# Interface changes in a minibinder designed against a bacteriocin

The target was a bacteriocin from an Oscillospiraceae bacterium.

Target sequence: MKKQFVKGILAATLAFATVLSVPQGSFLGAKSDNTIIAYAACSHNYRHYGTWTRWSVVRYLGPEKYQTETIGGKRYRCYYRYALLKRLYCSTCVNCGYQDTAHPLNSETKKDWVLISKKRI

Starting binder sequence: NKELEEIKDFYKLMKIFAKKILETDDDDELENIVRNAYPALKQFKKKFKNNKKLQKKIKKILKIQKEGLEEIIEMILEKQ

A model of the two together, with the target as the first chain:
């Protein structure tokens, strides 16, 4: 319940920013044109915006280690590995959301602990 | 006019983020989507720094997005 409420507020805020900024030519009965254009059918528009990809593991740098964590009153053994991570900044289509990962504009690396698994104990 | 086209493109991208937020059930992906809206929001804020109405709107959007991101992170930590 809390998760869906937070998601609703975040999505509505981004979507309604566009409505509030447009001159009032508003029309009721506008059918939702939320049609997602398949990437292959999309005439991509990369003109103004890029976005980051997710962090991906390039390689692990060390062995698996664990620590005990208490989350929500339950105890877990959480296993981590130190890793070299990379993400790409890519042109992003404003019509369909496709990221052009074949032609990255920039990249970023970091080293960090990555959760591999957790086991309730 | 290039400025108008950039504003229209910004709004299109915000609608994509909003749709992705509503569609995802994975908490880590949700965090990624919310964080990934920040570069576009900051770019828009910087580009239109002389437009006081847009500045106020973007500031409110950024505040709401930051607060929501903090809630998402808390939910992730509670599940892990």
């Amino acid at each position: 319940m809390k998760k869906q409420f937070v998601k609703g507020i975040l999505a509505a805020t981004l979507a309604f920013a566009t409505v509030l900024s447009v001159p009032q030519g508003s029309f009721l009965g506008a059918k939702s044109d939320n049609t997602i254009i398949a990437y292959a059918a999309c005439s991509h528009n990369y003109r103004h915006y890029g976005t980051w990809t997710r962090w991906s593991v390039v390689r692990y740098l060390g062995p698996e280690k664990y620590q005990t964590e208490t989350i929500g009153g339950k105890r877990y053994r959480c296993y981590y590995r130190y890793a070299l991570l990379k993400r790409l900044y890519c042109s992003t289509c404003v019509n369909c959301g496709y990221q052009d990962t074949a032609h990255p504009l920039n990249s970023e690396t970091k080293k960090d602990w990555v959760l591999i698994s957790k086991k309730r104990i | 006019n290039k400025e108008l086209e950039e504003i229209k493109d910004f709004y299109k991208l915000m609608k994509i983020f909003a749709k992705k937020i509503l569609e995802t059930d994975d908490d880590d992906e949700l965090e990624n989507i919310v964080r990934n809206a920040y570069p576009a929001l900051k770019q828009f804020k910087k580009k239109f720094k002389n437009n006081k109405k847009l500045q106020k709107k973007i500031k409110k959007i950024l505040k709401i997005q930051k607060e929501g991101l903090e809630e998402i992170i808390e939910m992730i930590l509670e599940k892990q």

However plausible, all structures and binding effects here are predictions, not measurements.

## Helix contacts along the target's L10–S21 stretch

The first variant combined K15R, V34A and P39M, and was predicted to improve binding over the starting design. In binder helix 1, K15 had grazed target T18, whereas R15 also brushed D33 and N34. In helix 2, position 34 stayed at the margin of target L10, and position 39 lost a faint contact with target W52. The benefit may have been indirect, since binder D26 gained a salt bridge to target R54 and binder N32 a hydrogen bond to the W52 backbone. This variant became the template for further changes.

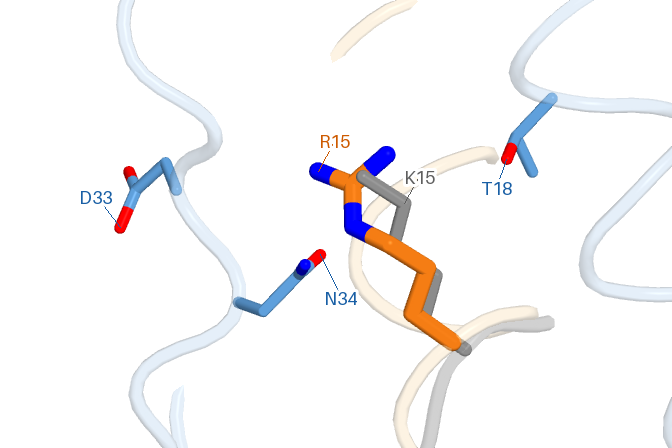
K15R beside target T18, D33 and N34, with the old side chain in gray, the new one in orange and target residues in blue. The close-ups each come from a single predicted structure, whose polar contacts are dashed; the text goes by what most predictions agree on, which may be fewer bonds.

With Y11H and Q65F, computed binding went up. Like the tyrosine, H11 lay against target T18 and hydrogen-bonded to S21, but it added a bond to the T18 backbone. In binder helix 3, F65 gave up the glutamine's bond to the target L10 backbone and covered T13 as well as L10 and L14. An aromatic ring plausibly suited this largely nonpolar helical face, although neither change was tested alone. Both entered the template.

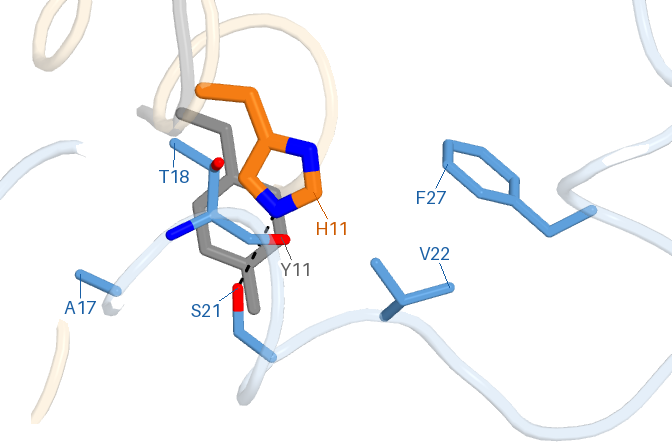
Y11H with target A17, T18, S21, V22 and F27.

M14K with R15Q was predicted to impair binding severely. Binder M14 had rested on target L14 and T18. The lysine kept those contacts and added hydrogen bonds to T18 and the A17 backbone, which perhaps failed to repay the cost of placing a charge against a nonpolar surface. Binder Q15, like the arginine, made only glancing contact, and binder H11 lost its bond to the target T18 backbone. The template was retained.

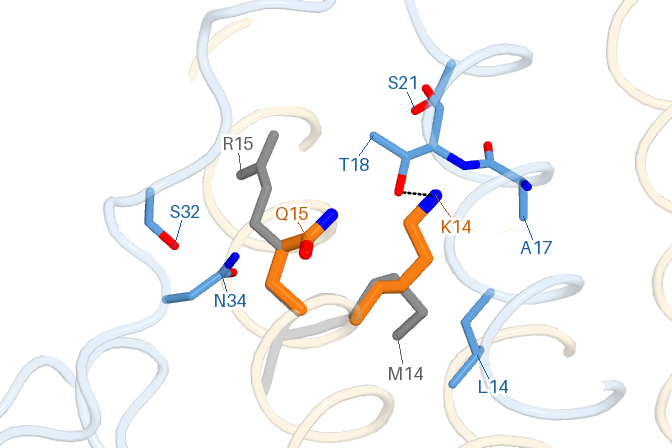
M14K and R15Q near target L14, A17, T18 and N34.

Computed binding fell sharply with H11Q, N32I and K47I. Binder Q11 reproduced the histidine's contacts, so the helix 2 changes were the likelier cause. An isoleucine side chain cannot form hydrogen bonds, and the links from binder N32 and K47 to the backbone of target W52 and H48, respectively, both disappeared, leaving only packing. Binder D9 also lost its hold on target H48.

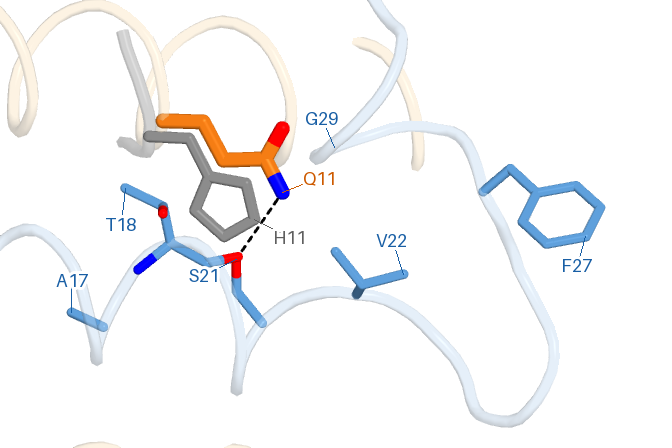
H11Q among target A17, T18, S21, V22 and F27.

A variant carrying H11L, K47L and F65Q was predicted to impair binding greatly. Binder L11 still lay on target T18 but lacked the histidine's hydrogen bonds. Binder L47 exchanged the bond to the target H48 backbone for contact with Y49, while the restored Q65 regained its bond to target L10 and left T13. Polar anchoring and nonpolar coverage were thus reduced together, and either could have mattered.

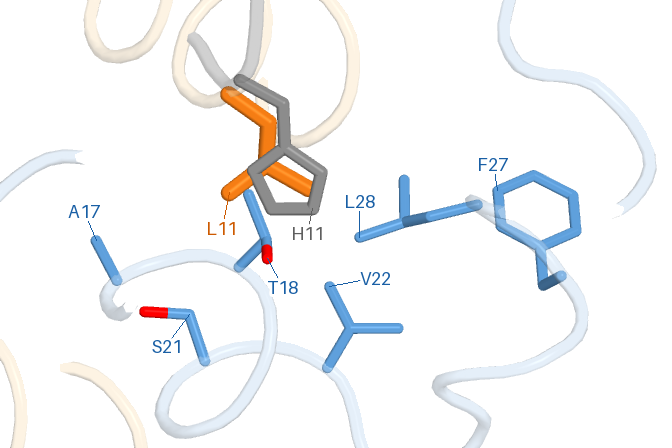
H11L alongside target T18, S21, V22, F27 and L28.

K12W, M14W and I61Y together sent computed binding far down. Binder K12 had formed a salt bridge with target D33, hydrogen-bonded to N95 and leaned on V94, whereas the tryptophan merely skimmed V94. The other rings reached further than their predecessors, W14 adding target A17 and Y61 adding target T13 and F16. The extra bulk apparently did not make up for the lost polar contacts, which included the bond from binder D9 to target H48.

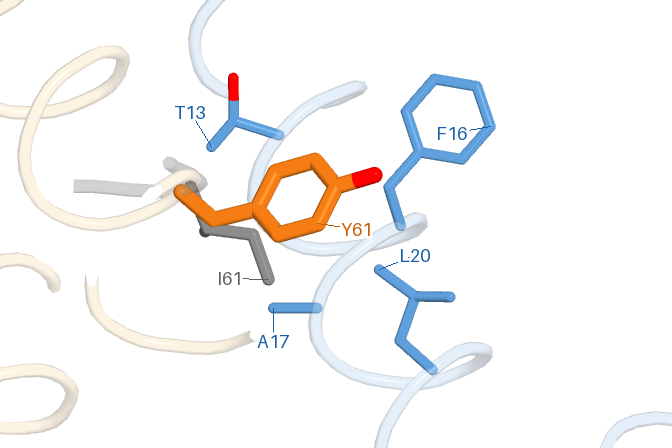
I61Y facing target T13, F16, A17 and L20.

The combination of E29N, F65Y and L69P was predicted to impair binding. Binder N29 stayed against target R54 but could not keep the glutamate's salt bridge. Binder Y65 bonded to the target L10 backbone and lost T13, and P69 lost the leucine's light touch on L10. Proline tends to disrupt helices, which may explain why the binder shifted on the target.

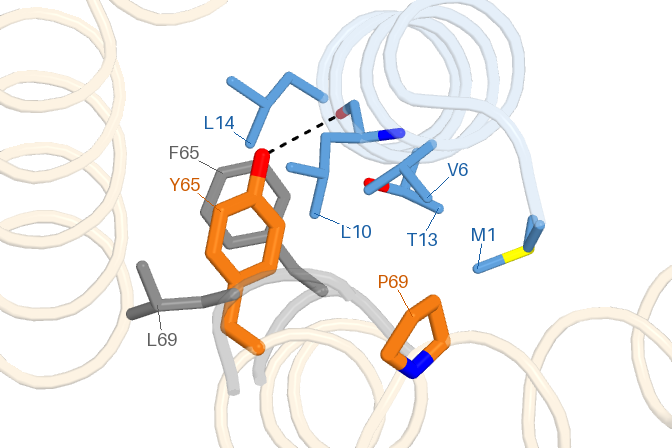
F65Y and L69P with target V6, L10, T13 and L14.

## Helix 1 and the target surface around Y49 and V94

Computed binding went down with D9N, L13Q and K47R. Binder D9 had made a salt bridge with target R47 and a hydrogen bond to H48, but the neutral asparagine only grazed R47 and V94. Binder Q13 remained on target Y49, setting a polar amide where leucine had met the ring. The arginine at binder position 47 made no lasting contact, forfeiting the lysine's bond to the target H48 backbone. Weaker polar anchoring in this region was a likely explanation.

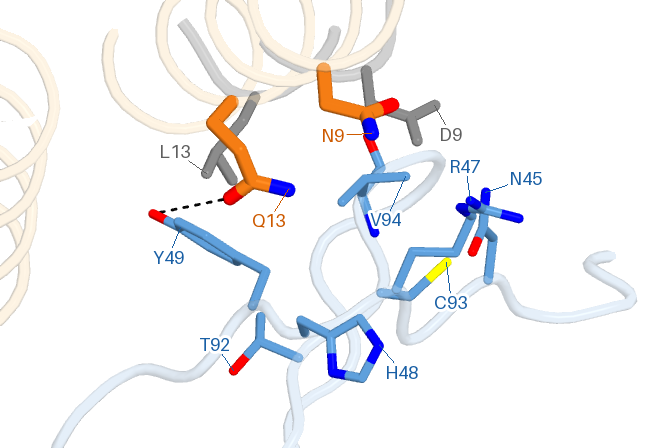
D9N and L13Q near target N45, R47, H48, Y49 and V94.

Introducing H11Y, R15Q and I16F was predicted to impair binding strongly. Binder I16 had fitted along the target loop from V94 to G97, while phenylalanine reached only C96 and G97, suggesting a poorer match in shape. Binder Y11 touched target T18, S21 and V22 but lacked the histidine's bond to the T18 backbone. Binder position 15 stayed peripheral.

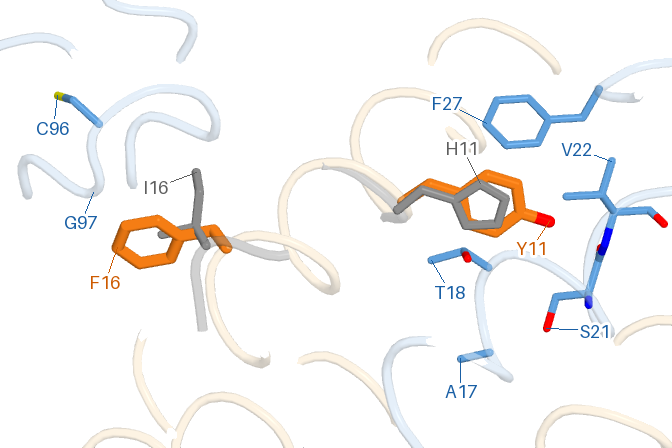
H11Y and I16F with target T18, S21, V22, C96 and G97.

When I16F was paired with F65Q, computed binding dropped steeply. Binder F16 again lost target V94 and N95, and Q65 again traded contact with target T13 for a bond to the L10 backbone. Both changes had appeared in other poorly performing variants, which suggested a preference for the template's residues without showing which mattered more.

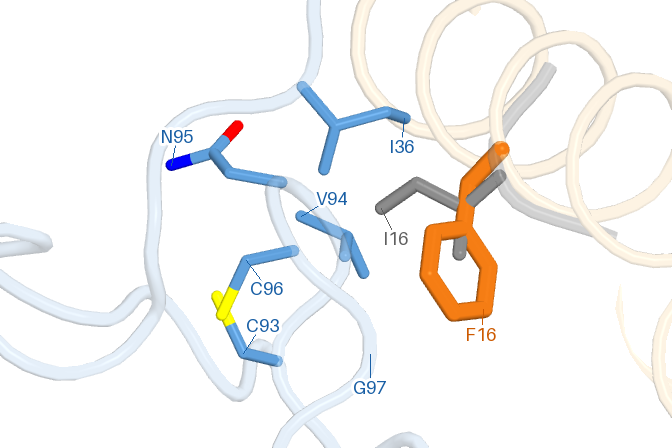
I16F beside target I36 and the C93–G97 loop.

L13I with N32I produced a large fall in computed binding. Binder I13 kept the leucine's contact with target Y49 and added V94, so its contacts did not explain the result, though β-branched residues suit helices less well than leucine. Binder I32 once more stayed on target R54 but lost the bond to the W52 backbone. The salt bridge from binder D26 to R54 also vanished, so both polar links gained in the first variant were gone.

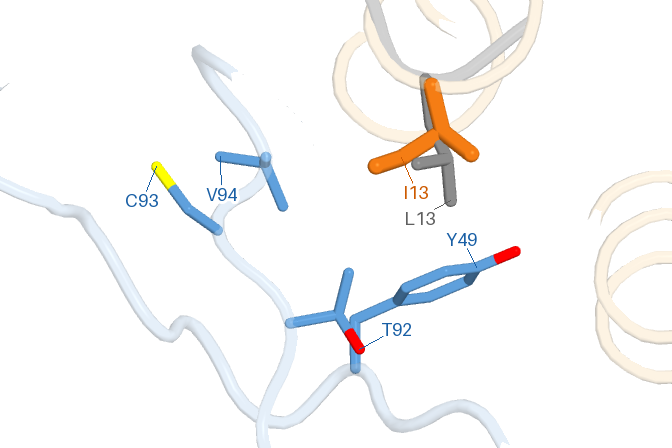
L13I next to target Y49, T92, C93 and V94.

## Nonpolar faces and the rim of the interface

H11L, F17V and F44L were together predicted to impair binding severely. Binder L11 lost the hydrogen bonds to target T18 and S21 and lay instead against T13, F16 and F27. Binder position 17 switched from target T51 to I9, and position 44 from target S21 to F16. Such different partners suggested that the interface had rearranged, perhaps because the smaller side chains could not fill the space left by the rings.

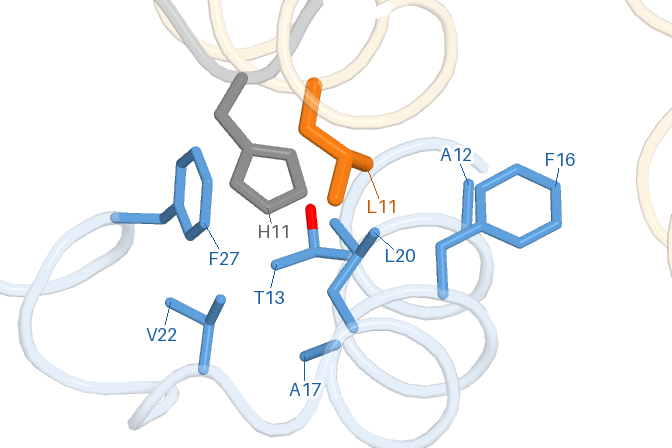
H11L with target T13, F16, A17, L20 and F27.

K57R and K79R left computed binding essentially unchanged. Binder R57 kept the contact with target L20 and added a bond to its backbone. Binder K79 had sat near the like charge of target K3, whereas R79 formed a salt bridge with target E69 and a hydrogen bond to Y80. These seemingly favorable contacts did not explain the flat result, and neither change was carried forward.

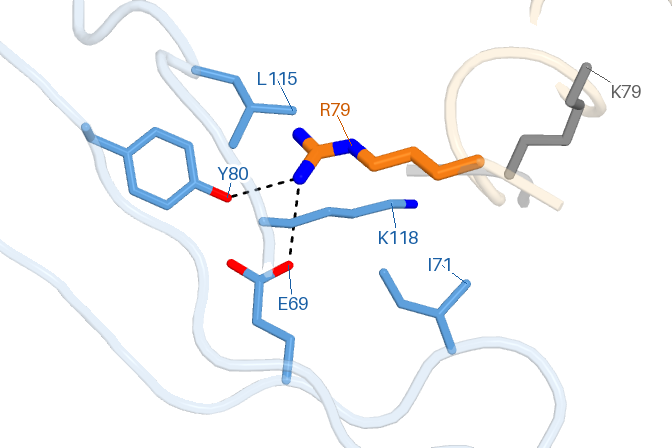
K79R among target E69, I71, Y80, L115 and K118.

With M14L, R15Q and I16K, computed binding went down drastically. The binder could not be placed reliably on the target, so no new contacts could be assigned. In the template, M14 had rested on target L14 and T18, and I16 on the target's V94–G97 loop. A charge against that uncharged loop was one plausible cause, but the other changes could not be excluded.

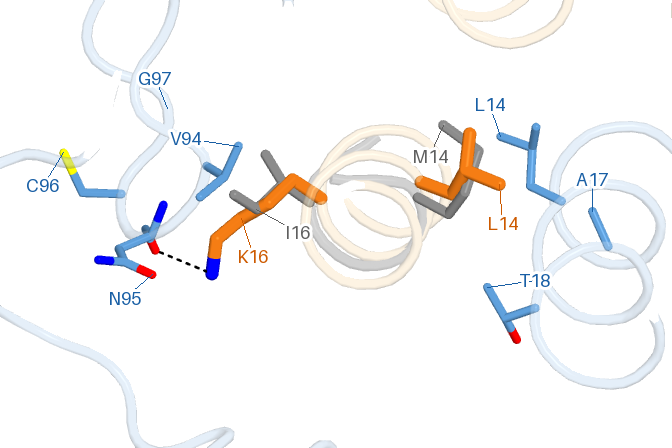
I16K and M14L with target L14, A17, T18 and V94–G97.

The variant bearing A18G, I64V and F65L was predicted to impair binding. Each change made a binder side chain smaller. A18 had nestled against target A11 and L14, which glycine hardly reached. V64 kept the contact with target T13, while L65 held target T13 and L14 but lost L10. Thinner nonpolar packing, perhaps with glycine's loosening of helix 1, probably accounted for the decline.

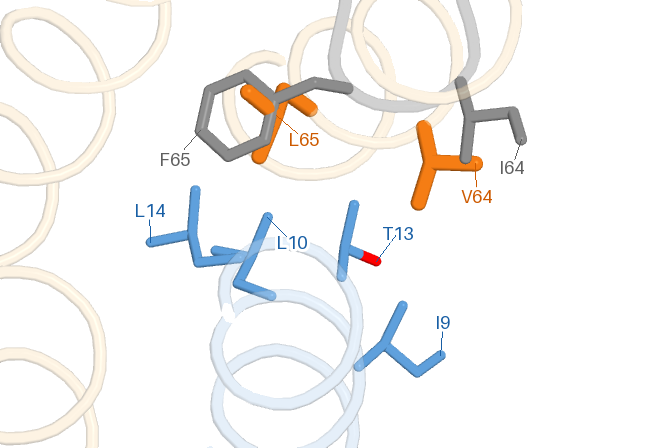
F65L and I64V facing target I9, L10, T13 and L14.

Computed binding went up with N1D, K20Q and A40I. Binder position 1 had no stable target contact before or after, and position 20 only brushed target G97 in either form. Binder I40 lay on target Y49, as the alanine had, and may have covered the ring more fully. Binder Q80 also gained contact with target L115 and a backbone hydrogen bond to K118, but the contacts did not single out a cause. All three changes joined the template.

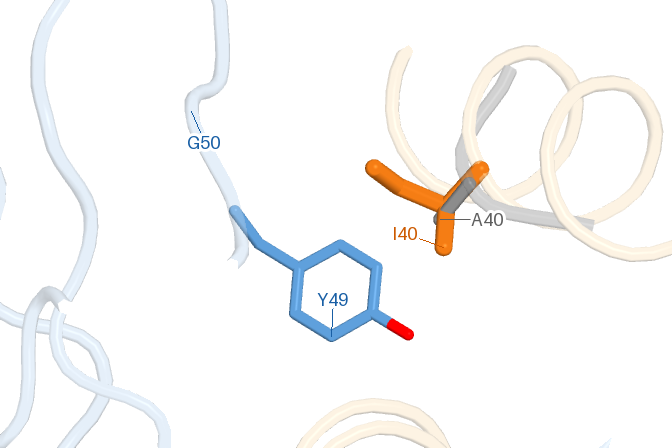
A40I beside target Y49 and G50.

## The complete interface

This last template was the best design overall, with computed binding far above that of the starting sequence and a confidently modelled interface. It carried N1D, Y11H, K15R, K20Q, V34A, P39M, A40I and Q65F.

Final binder sequence: DKELEEIKDFHKLMRIFAKQILETDDDDELENIARNAYMILKQFKKKFKNNKKLQKKIKKILKIFKEGLEEIIEMILEKQ

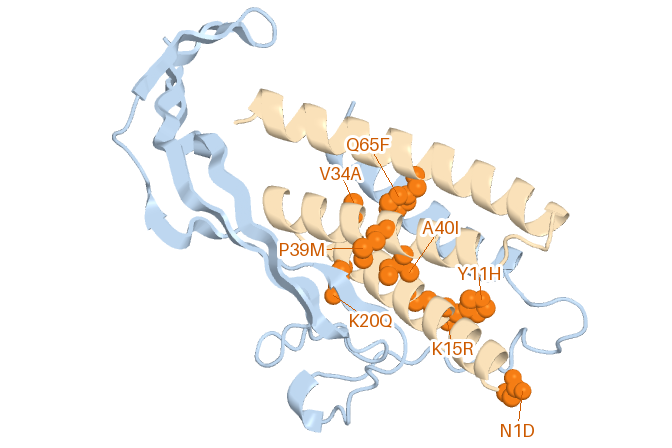
The whole final complex, with the target in pale blue, the binder in pale orange and side chains that differ from the start as orange spheres.

Because every variant combined changes, the preferences at single positions remain inferences. Along the target's L10–S21 stretch, the predictions favored nonpolar binder side chains: methionine at 14, alanine at 18, isoleucine at 61 and phenylalanine at 65. Beside these, they favored histidine at 11, hydrogen-bonded to target T18 and S21. Around target Y49 and the V94–G97 loop, they favored aliphatic residues, namely binder L13, I16 and I40.

The predictions also favored polar anchors around these patches. Acidic binder residues at 9, 26 and 29 paired with target R47 or R54, lysine at 12 lay by target D33, and asparagine at 32 bonded to the target W52 backbone. Arginine at 57 and 79 offered no computed advantage over lysine.

The predictions disfavored variants that removed those anchors, put lysine at binder position 14 or 16, or brought bulky rings to 12, 14, 16 or 61. The same held for variants that shrank binder F17, F44 or F65, or placed glycine or proline within a helix.